Q: Which residue stands out at this site on riboflavin kinase?

A: A phenylalanine on one of the target's helices, whose ring lies against several residues of the starting 94-residue minibinder.

Q: The target sequence is: MKLAGFIESGAGKGAFFTGLDWVVDQFQKAMGFAPFPGTLNVRISDNDLPNLDAFFSEQDFELVPDDPQFCSAYLKKVQVNGIPGAAVFPSEDVRIHGKGIIEIMSNCHIKNTLHLDDGDPVTITEFHESPP

The binder starts as: GLAAHLAKNADEAMVRYGMKLAEKEARRIQGLPPDKVVVSEADVKKLLRRRARKGLIDKEDRKRVLRRLLRYLRSGGDEDAADADVDDVDVDDD

Backbone model:
């Protein structure tokens, strides 16, 4: 399954939260690589907004804190134009009241790696490991 | 997004985690028991500057978090006093 979207500027808080020690450890265990600080923000196209529930029907892994000041988050393994990463499950409020923004964690600065800017189109695809 | 999922108040979480990291680093450097370790304003500045160089906090978050942490330290740990200060904390913006 694929979602089309456009790169958008975020509030910048992704750099901090992707760098939490328990986030780094758990992401590394699930993905096989450490997260690059920050997240890519993708505004999902209007045509694909109705597909969000189906795309985010099942998580691939969960980030679980050991500190009660934090909450958990569900992630789905994806590719953004072929770059591996994990998409943070959107909250119900974001899907209903928000703009359909999906945040992607990866092992690189996706915009720089793909030579893209805000407003440029990308495709988020479900990540499927090739059979061994 | 990620911040909203992981924390009900992202700024408060960043401040508390930053202080936790500063205490951990100070404890490691000073080699003292946890109840004897003192976190200085210089320790906090150094920590946040290092994290910013690693891309683990952006410039605006660093300024805001640093301001709140310094107010917290100056007030003897009163989180209410940390909320509403005017900026101009001396921060290296490399």
């Amino acid at each position: 399954m694929k979602l089309a979207g456009f790169i958008e500027s975020g509030a910048g808080k992704g750099a901090f939260f992707t760098g939490l020690d328990w986030v780094v450890d758990q992401f590394q265990k699930a993905m096989g690589f450490a997260p690059f600080p920050g997240t890519l923000n993708v505004r999902i196209s209007d045509n694909d907004l109705p597909n969000l529930d189906a795309f985010f029907s099942e998580q691939d892994f969960e980030l679980v804190p050991d500190d009660p000041q934090f909450c958990s988050a569900y992630l789905k393994k994806v590719q953004v134009n072929g770059i591996p990463g994990a998409a943070v499950f959107p909250s119900e409020d974001v899907r209903i009241h928000g703009k359909g923004i999906i945040e992607i964690m990866s092992n690189c600065h996706i915009k720089n790696t793909l030579h893209l800017d805000d407003g440029d189109p990308v495709t988020i695809t479900e990540f499927h490991e090739s059979p061994p | 997004g990620l911040a909203a999922h992981l924390a009900k108040n992202a700024d408060e979480a960043m401040v508390r985690y930053g202080m936790k990291l500063a205490e951990k680093e100070a404890r490691r450097i000073q080699g003292l028991p946890p109840d004897k370790v003192v976190v200085s304003e210089a320790d906090v500045k150094k920590l946040l500057r290092r994290r910013a160089r690693k891309g683990l906090i952006d410039k605006e978050d660093r300024k805001r978090v640093l301001r709140r942490l310094l107010r917290y330290l100056r007030s003897g740990g009163d989180e209410d006093a940390a909320d509403a200060d005017v900026d101009d904390v001396d921060v290296d913006d490399d």

How much of what follows is measured?

A: None of it: the structures and the direction of every binding change are computed, with no experimental confirmation. Each swap is in the binder, and each variant is built on and compared with the running best.

Q: What does H5F do in the first helix?

A: It is expected to reduce affinity sharply. Binder His5 packs against target Ala73, Val88 and Ser91 and hydrogen-bonds to the backbone of Phe89. Phenylalanine yields no reliable binding pose, perhaps because its ring cannot make that bond.

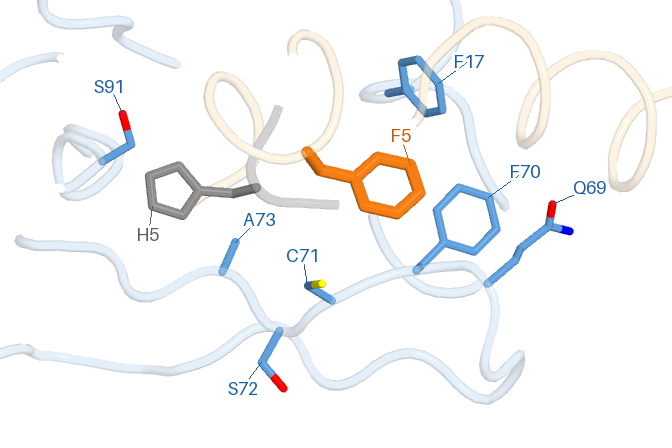
H5F near target Ala73 and Ser91, with the old side chain gray, the new one orange and target residues blue. Only one of the repeated predictions is pictured each time, with dashes for its possible hydrogen bonds; the text follows the consensus of the predictions, so the two can differ.

Q: And D11S, in the second helix?

A: A large drop in affinity is expected. Binder Asp11 forms a salt bridge with target Lys13. Neutral serine cannot supply that charge, which may be why the binder has no dependable placement.

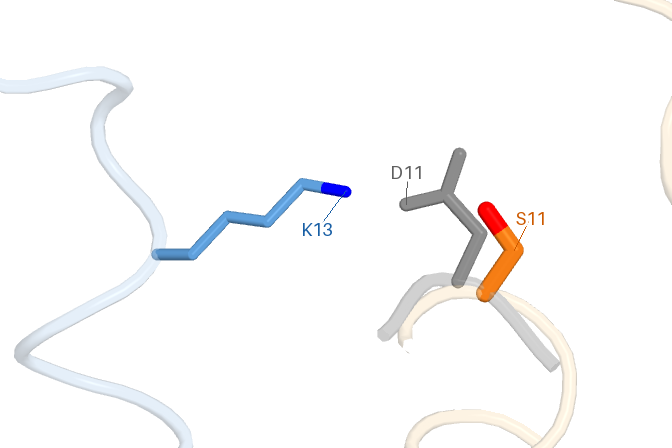
D11S beside target Lys13.

Q: What about H5N?

A: This swap is expected to enhance affinity, and the variant becomes the running best. Asparagine gives up packing on target Val88 and Ser91 but keeps Ala73 and the bond to the Phe89 backbone, while binder Leu6 now reaches Ala73 too. A smaller polar group may let the helix sit closer.

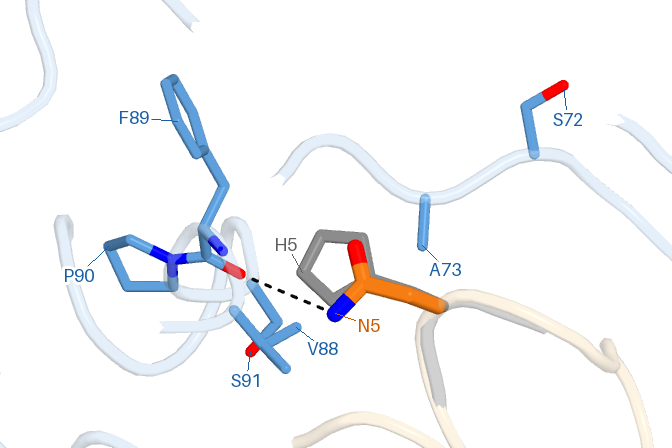
H5N with target Ala73, Val88, Phe89 and Ser91.

Q: How does K20R fare in the second helix?

A: Expected affinity is about the same, so lysine stays. Both positive side chains form a salt bridge with target Asp67.

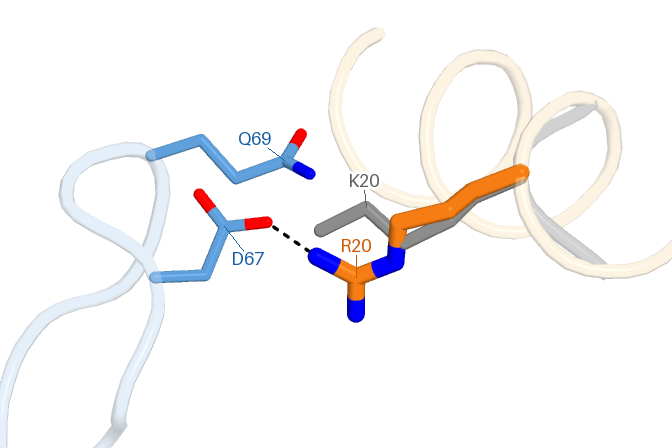
K20R near target Asp67 and Gln69.

Q: What about A10P together with R16H?

A: The pair is expected to enhance affinity and joins the running best. Binder Pro10 packs on target Lys13 and Phe17 as alanine did, and may stiffen the loop before the second helix. In that helix, His16 keeps arginine's contact with target Gln69 and adds a hydrogen bond to Asp67. Neither swap can be credited alone.

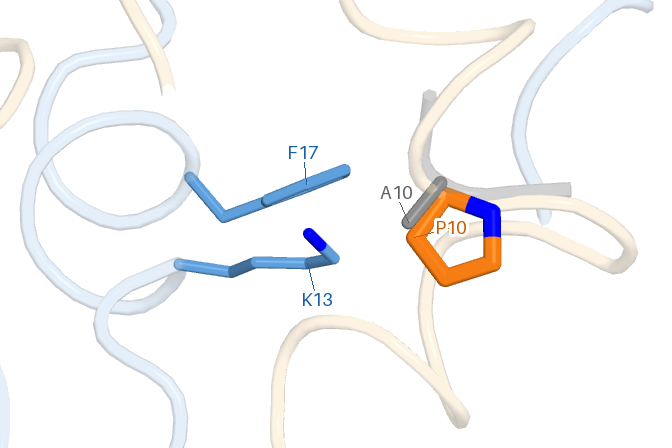
A10P beside target Lys13 and Phe17.

Q: And K54W, in the third helix?

A: It is expected to reduce affinity greatly. Binder Lys54 only grazes target Pro37, and tryptophan finds no lasting contact. Nearby, binder Leu56 loses its backbone hydrogen bond with target Phe16, so the bulky ring may disturb that loop.

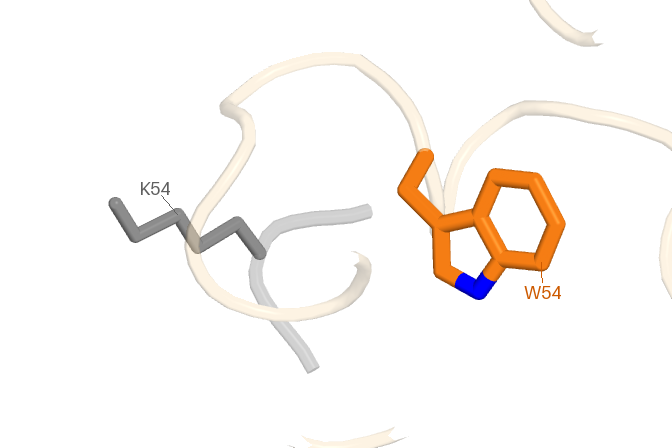
K54W with the old binder laid onto the new pose and no target residue close enough to draw.

Q: What happens with L2Y in the first helix?

A: Affinity is expected to fall steeply. Binder Leu2 nestles among target Phe17, Thr18, Val88 and Met105, with a backbone hydrogen bond to Glu103. Tyrosine keeps all this and also packs on Thr39 and Glu103, but binder Asn5, Met14 and Ile57 lose target Ala73, Phe17 and Phe16, respectively. The larger ring probably shifts the binder.

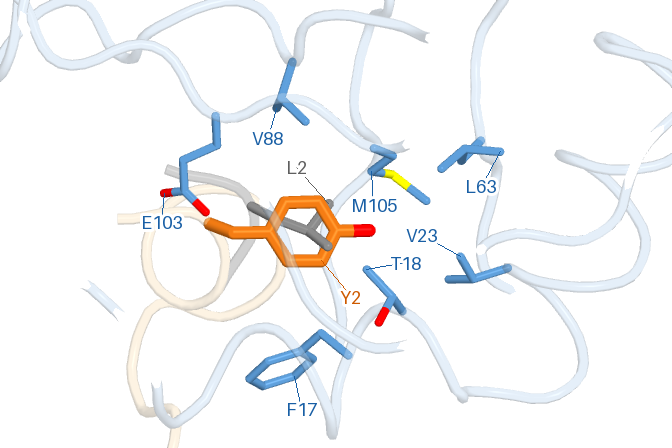
L2Y among target Phe17, Thr18, Val88, Glu103 and Met105.

Q: What about P10W?

A: This is expected to reduce affinity severely. Proline fits against target Lys13 and Phe17, whereas tryptophan leaves no credible pose. It may be too large for this turn.

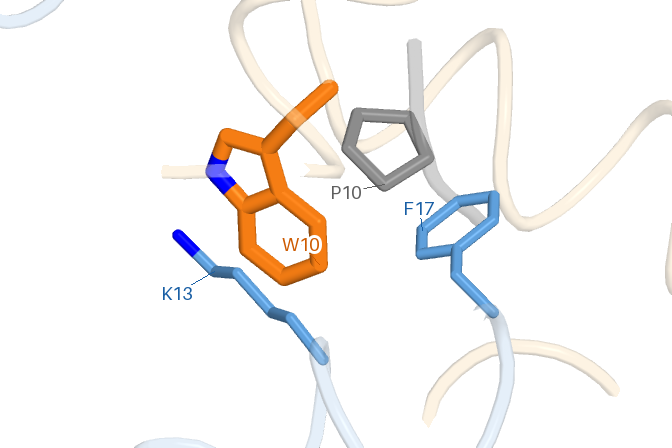
P10W beside target Lys13 and Phe17.

Q: And N5Y combined with L56V?

A: Together they are expected to reduce affinity by a wide margin, and no trustworthy pose emerges. Binder Asn5 had bonded to the target Phe89 backbone, while Leu56, in a loop, had bonded to Phe16 and packed on Pro37. Tyrosine echoes the earlier phenylalanine at this position, but either swap could be responsible.

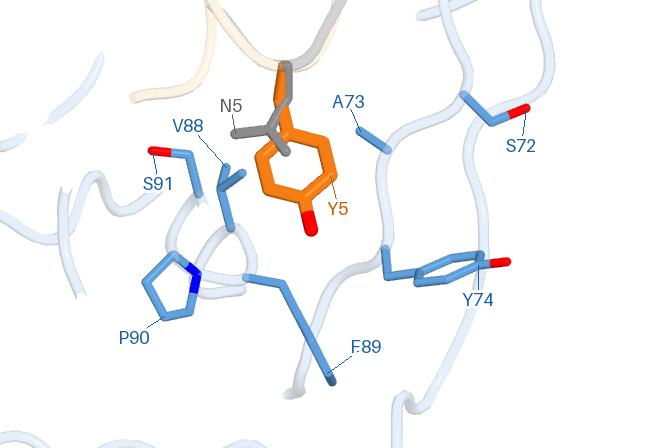
N5Y near target Ala73, Val88 and Phe89.

Q: What does K54R change?

A: It is expected to leave affinity essentially unchanged and is not kept. Arginine, similarly flexible and positive, brushes target Pro37 just as lysine does.

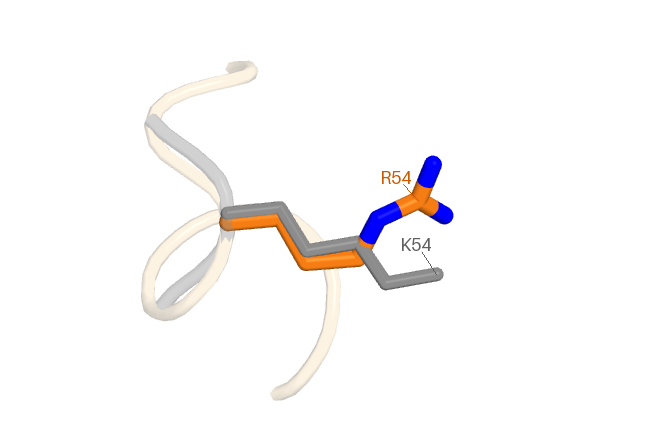
K54R, with no target residue near enough to draw.

Q: How about A13G in the second helix?

A: No real change in affinity is expected, so alanine remains. Its methyl packs on target Phe17 and Phe70, while glycine only skims Gln69 and Phe70. Binder His16 gains contact with Phe70, possibly compensating.

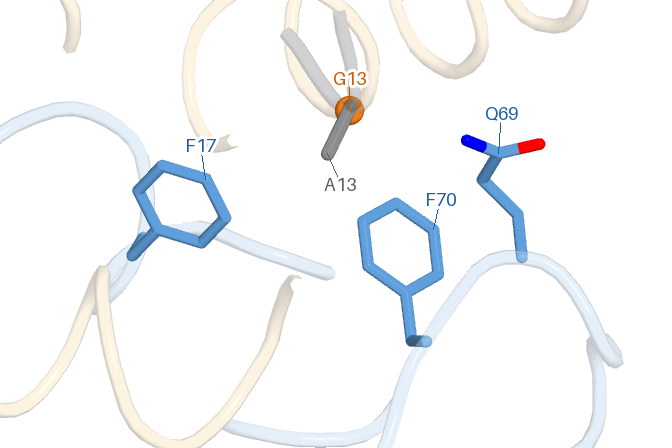
A13G near target Phe17, Gln69 and Phe70.

Q: And Y17F, further along that helix?

A: That swap is expected to reduce affinity heavily. Either ring packs on target Phe16, Leu20 and Phe70, but without tyrosine's hydroxyl the hydrogen bonding to Asp21 disappears. Binder Lys20 also loses its salt bridge with target Asp67, suggesting that the hydroxyl helps position the helix.

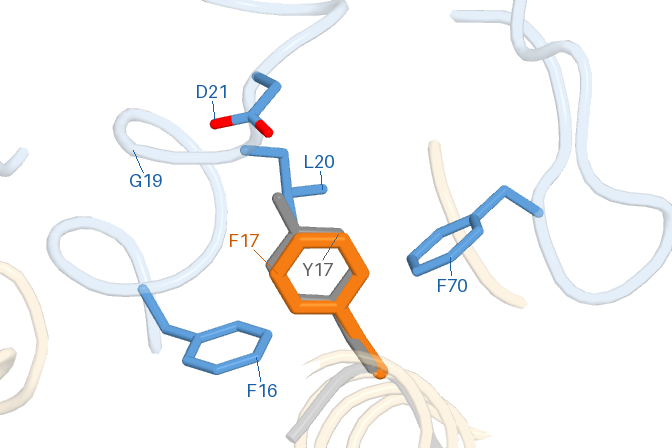
Y17F among target Phe16, Leu20, Asp21 and Phe70.

Q: What about M14W with K20L?

A: A major reduction in affinity is expected, with no convincing pose. Binder Met14, in the second helix, had packed on target Lys13, Phe16 and Phe17, where tryptophan may not fit. Leucine cannot replace binder Lys20's salt bridge to target Asp67. The two effects cannot be separated.

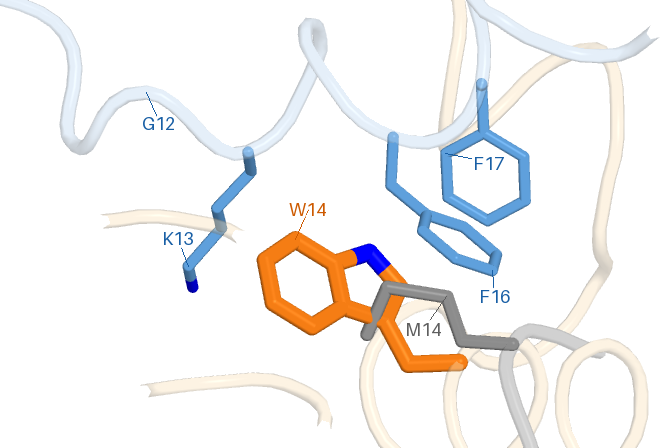
M14W beside target Lys13, Phe16 and Phe17.

Q: What does A3G do in the first helix?

A: It is expected to reduce affinity. Binder Ala3 rests on target Lys13 and Phe17, while glycine hardly reaches Phe17 and may loosen the helix. A new contact between binder Asn5 and target Val88 apparently does not compensate.

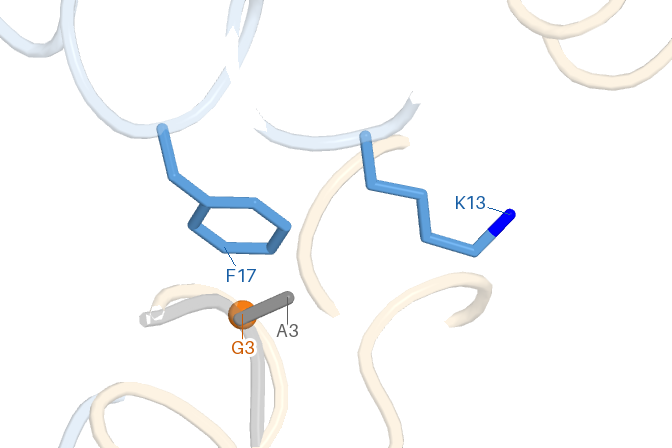
A3G next to target Lys13 and Phe17.

Q: And L56A?

A: Expected affinity drops a long way, and the pose becomes uncertain. Alanine could in principle keep the backbone bond to target Phe16, so leucine's packing on Pro37 probably helps hold the binder loop in place.

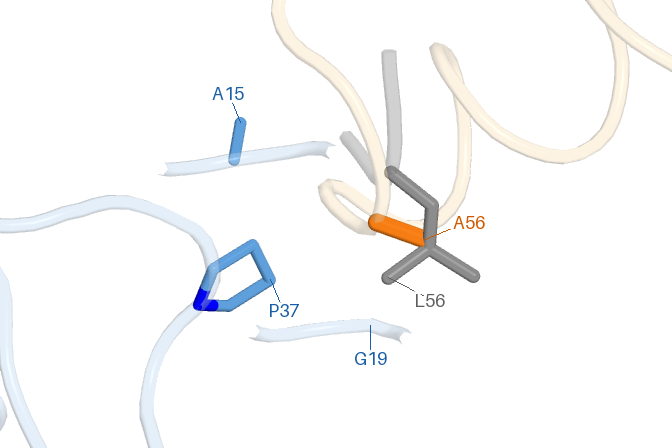
L56A near target Ala15, Gly19 and Pro37.

Q: How does E12H fare in the second helix?

A: Affinity is expected to hold steady, and glutamate stays. It scarcely meets target Gln69, whereas histidine hydrogen-bonds to it. An exposed bond like this may gain little over bonding to water.

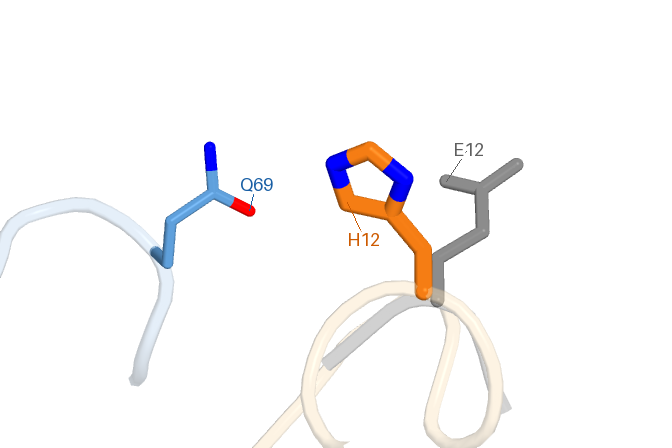
E12H beside target Gln69.

Q: What about P10F?

A: This variant is expected to reduce affinity. The ring still packs on target Lys13 and Phe17, and binder Leu6 gains target Ser72. However, binder Asp11 loses its salt bridge to Lys13, and Met14 and Ile57 lose target Phe17 and Phe16. As with tryptophan, bulk here seems disruptive.

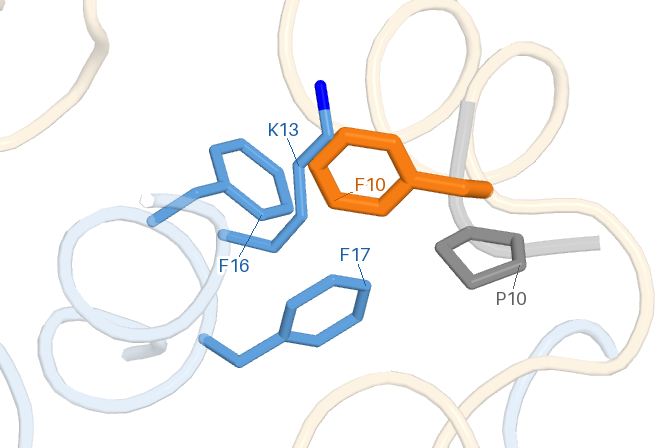
P10F with target Lys13, Phe16 and Phe17.

Q: And G18T, in the second helix?

A: It is expected to enhance affinity and enters the running best. Glycine has no consistent target contact, and threonine only just reaches target Phe16. That hardly explains the gain, though replacing a flexible glycine may steady the helix.

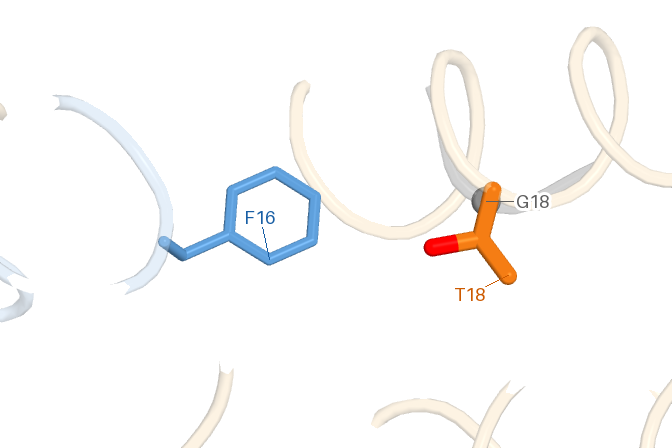
G18T near target Phe16.

Q: Which design is best overall?

A: The one carrying H5N, A10P, R16H and G18T. It has a confidently modelled interface, and its swaps are expected to enhance affinity greatly over the start.

Its sequence is: GLAANLAKNPDEAMVHYTMKLAEKEARRIQGLPPDKVVVSEADVKKLLRRRARKGLIDKEDRKRVLRRLLRYLRSGGDEDAADADVDDVDVDDD

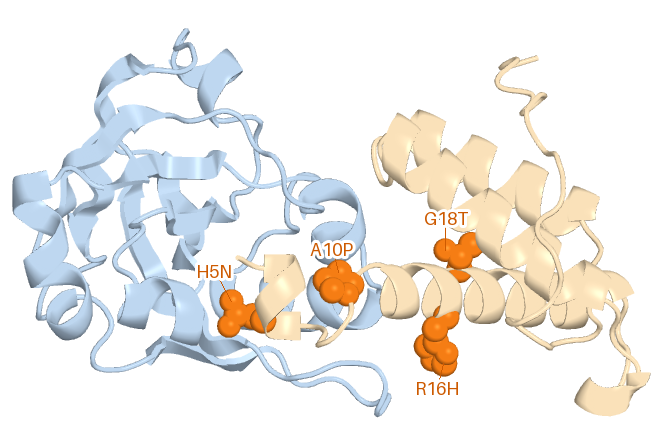
The final complex, with the target pale blue, the binder pale orange and side chains that differ from the start as orange spheres.

Q: What does this target want from a binder?

A: The predictions favor snug nonpolar packing around target Phe16 and Phe17, from binder Leu2, Ala3, Leu6, Pro10 and Met14, with Leu56 against target Pro37. They also favor specific polar partners: a small hydrogen-bonding side chain at binder position 5 for the target Phe89 backbone, an acid at 11 for target Lys13, and tyrosine at 17 for target Asp21. Lysine or arginine at binder position 20 pairs with target Asp67. Binder His16 bonds there too, although its benefit is seen only together with Pro10, and threonine is preferred to glycine at 18.

The predictions argue against large aromatics at binder positions 2, 10 and 54, phenylalanine at 5, trimming Ala3 or Leu56, and removing Asp11's charge or Tyr17's hydroxyl. An added contact is no help when it costs the ones already holding the binder in place.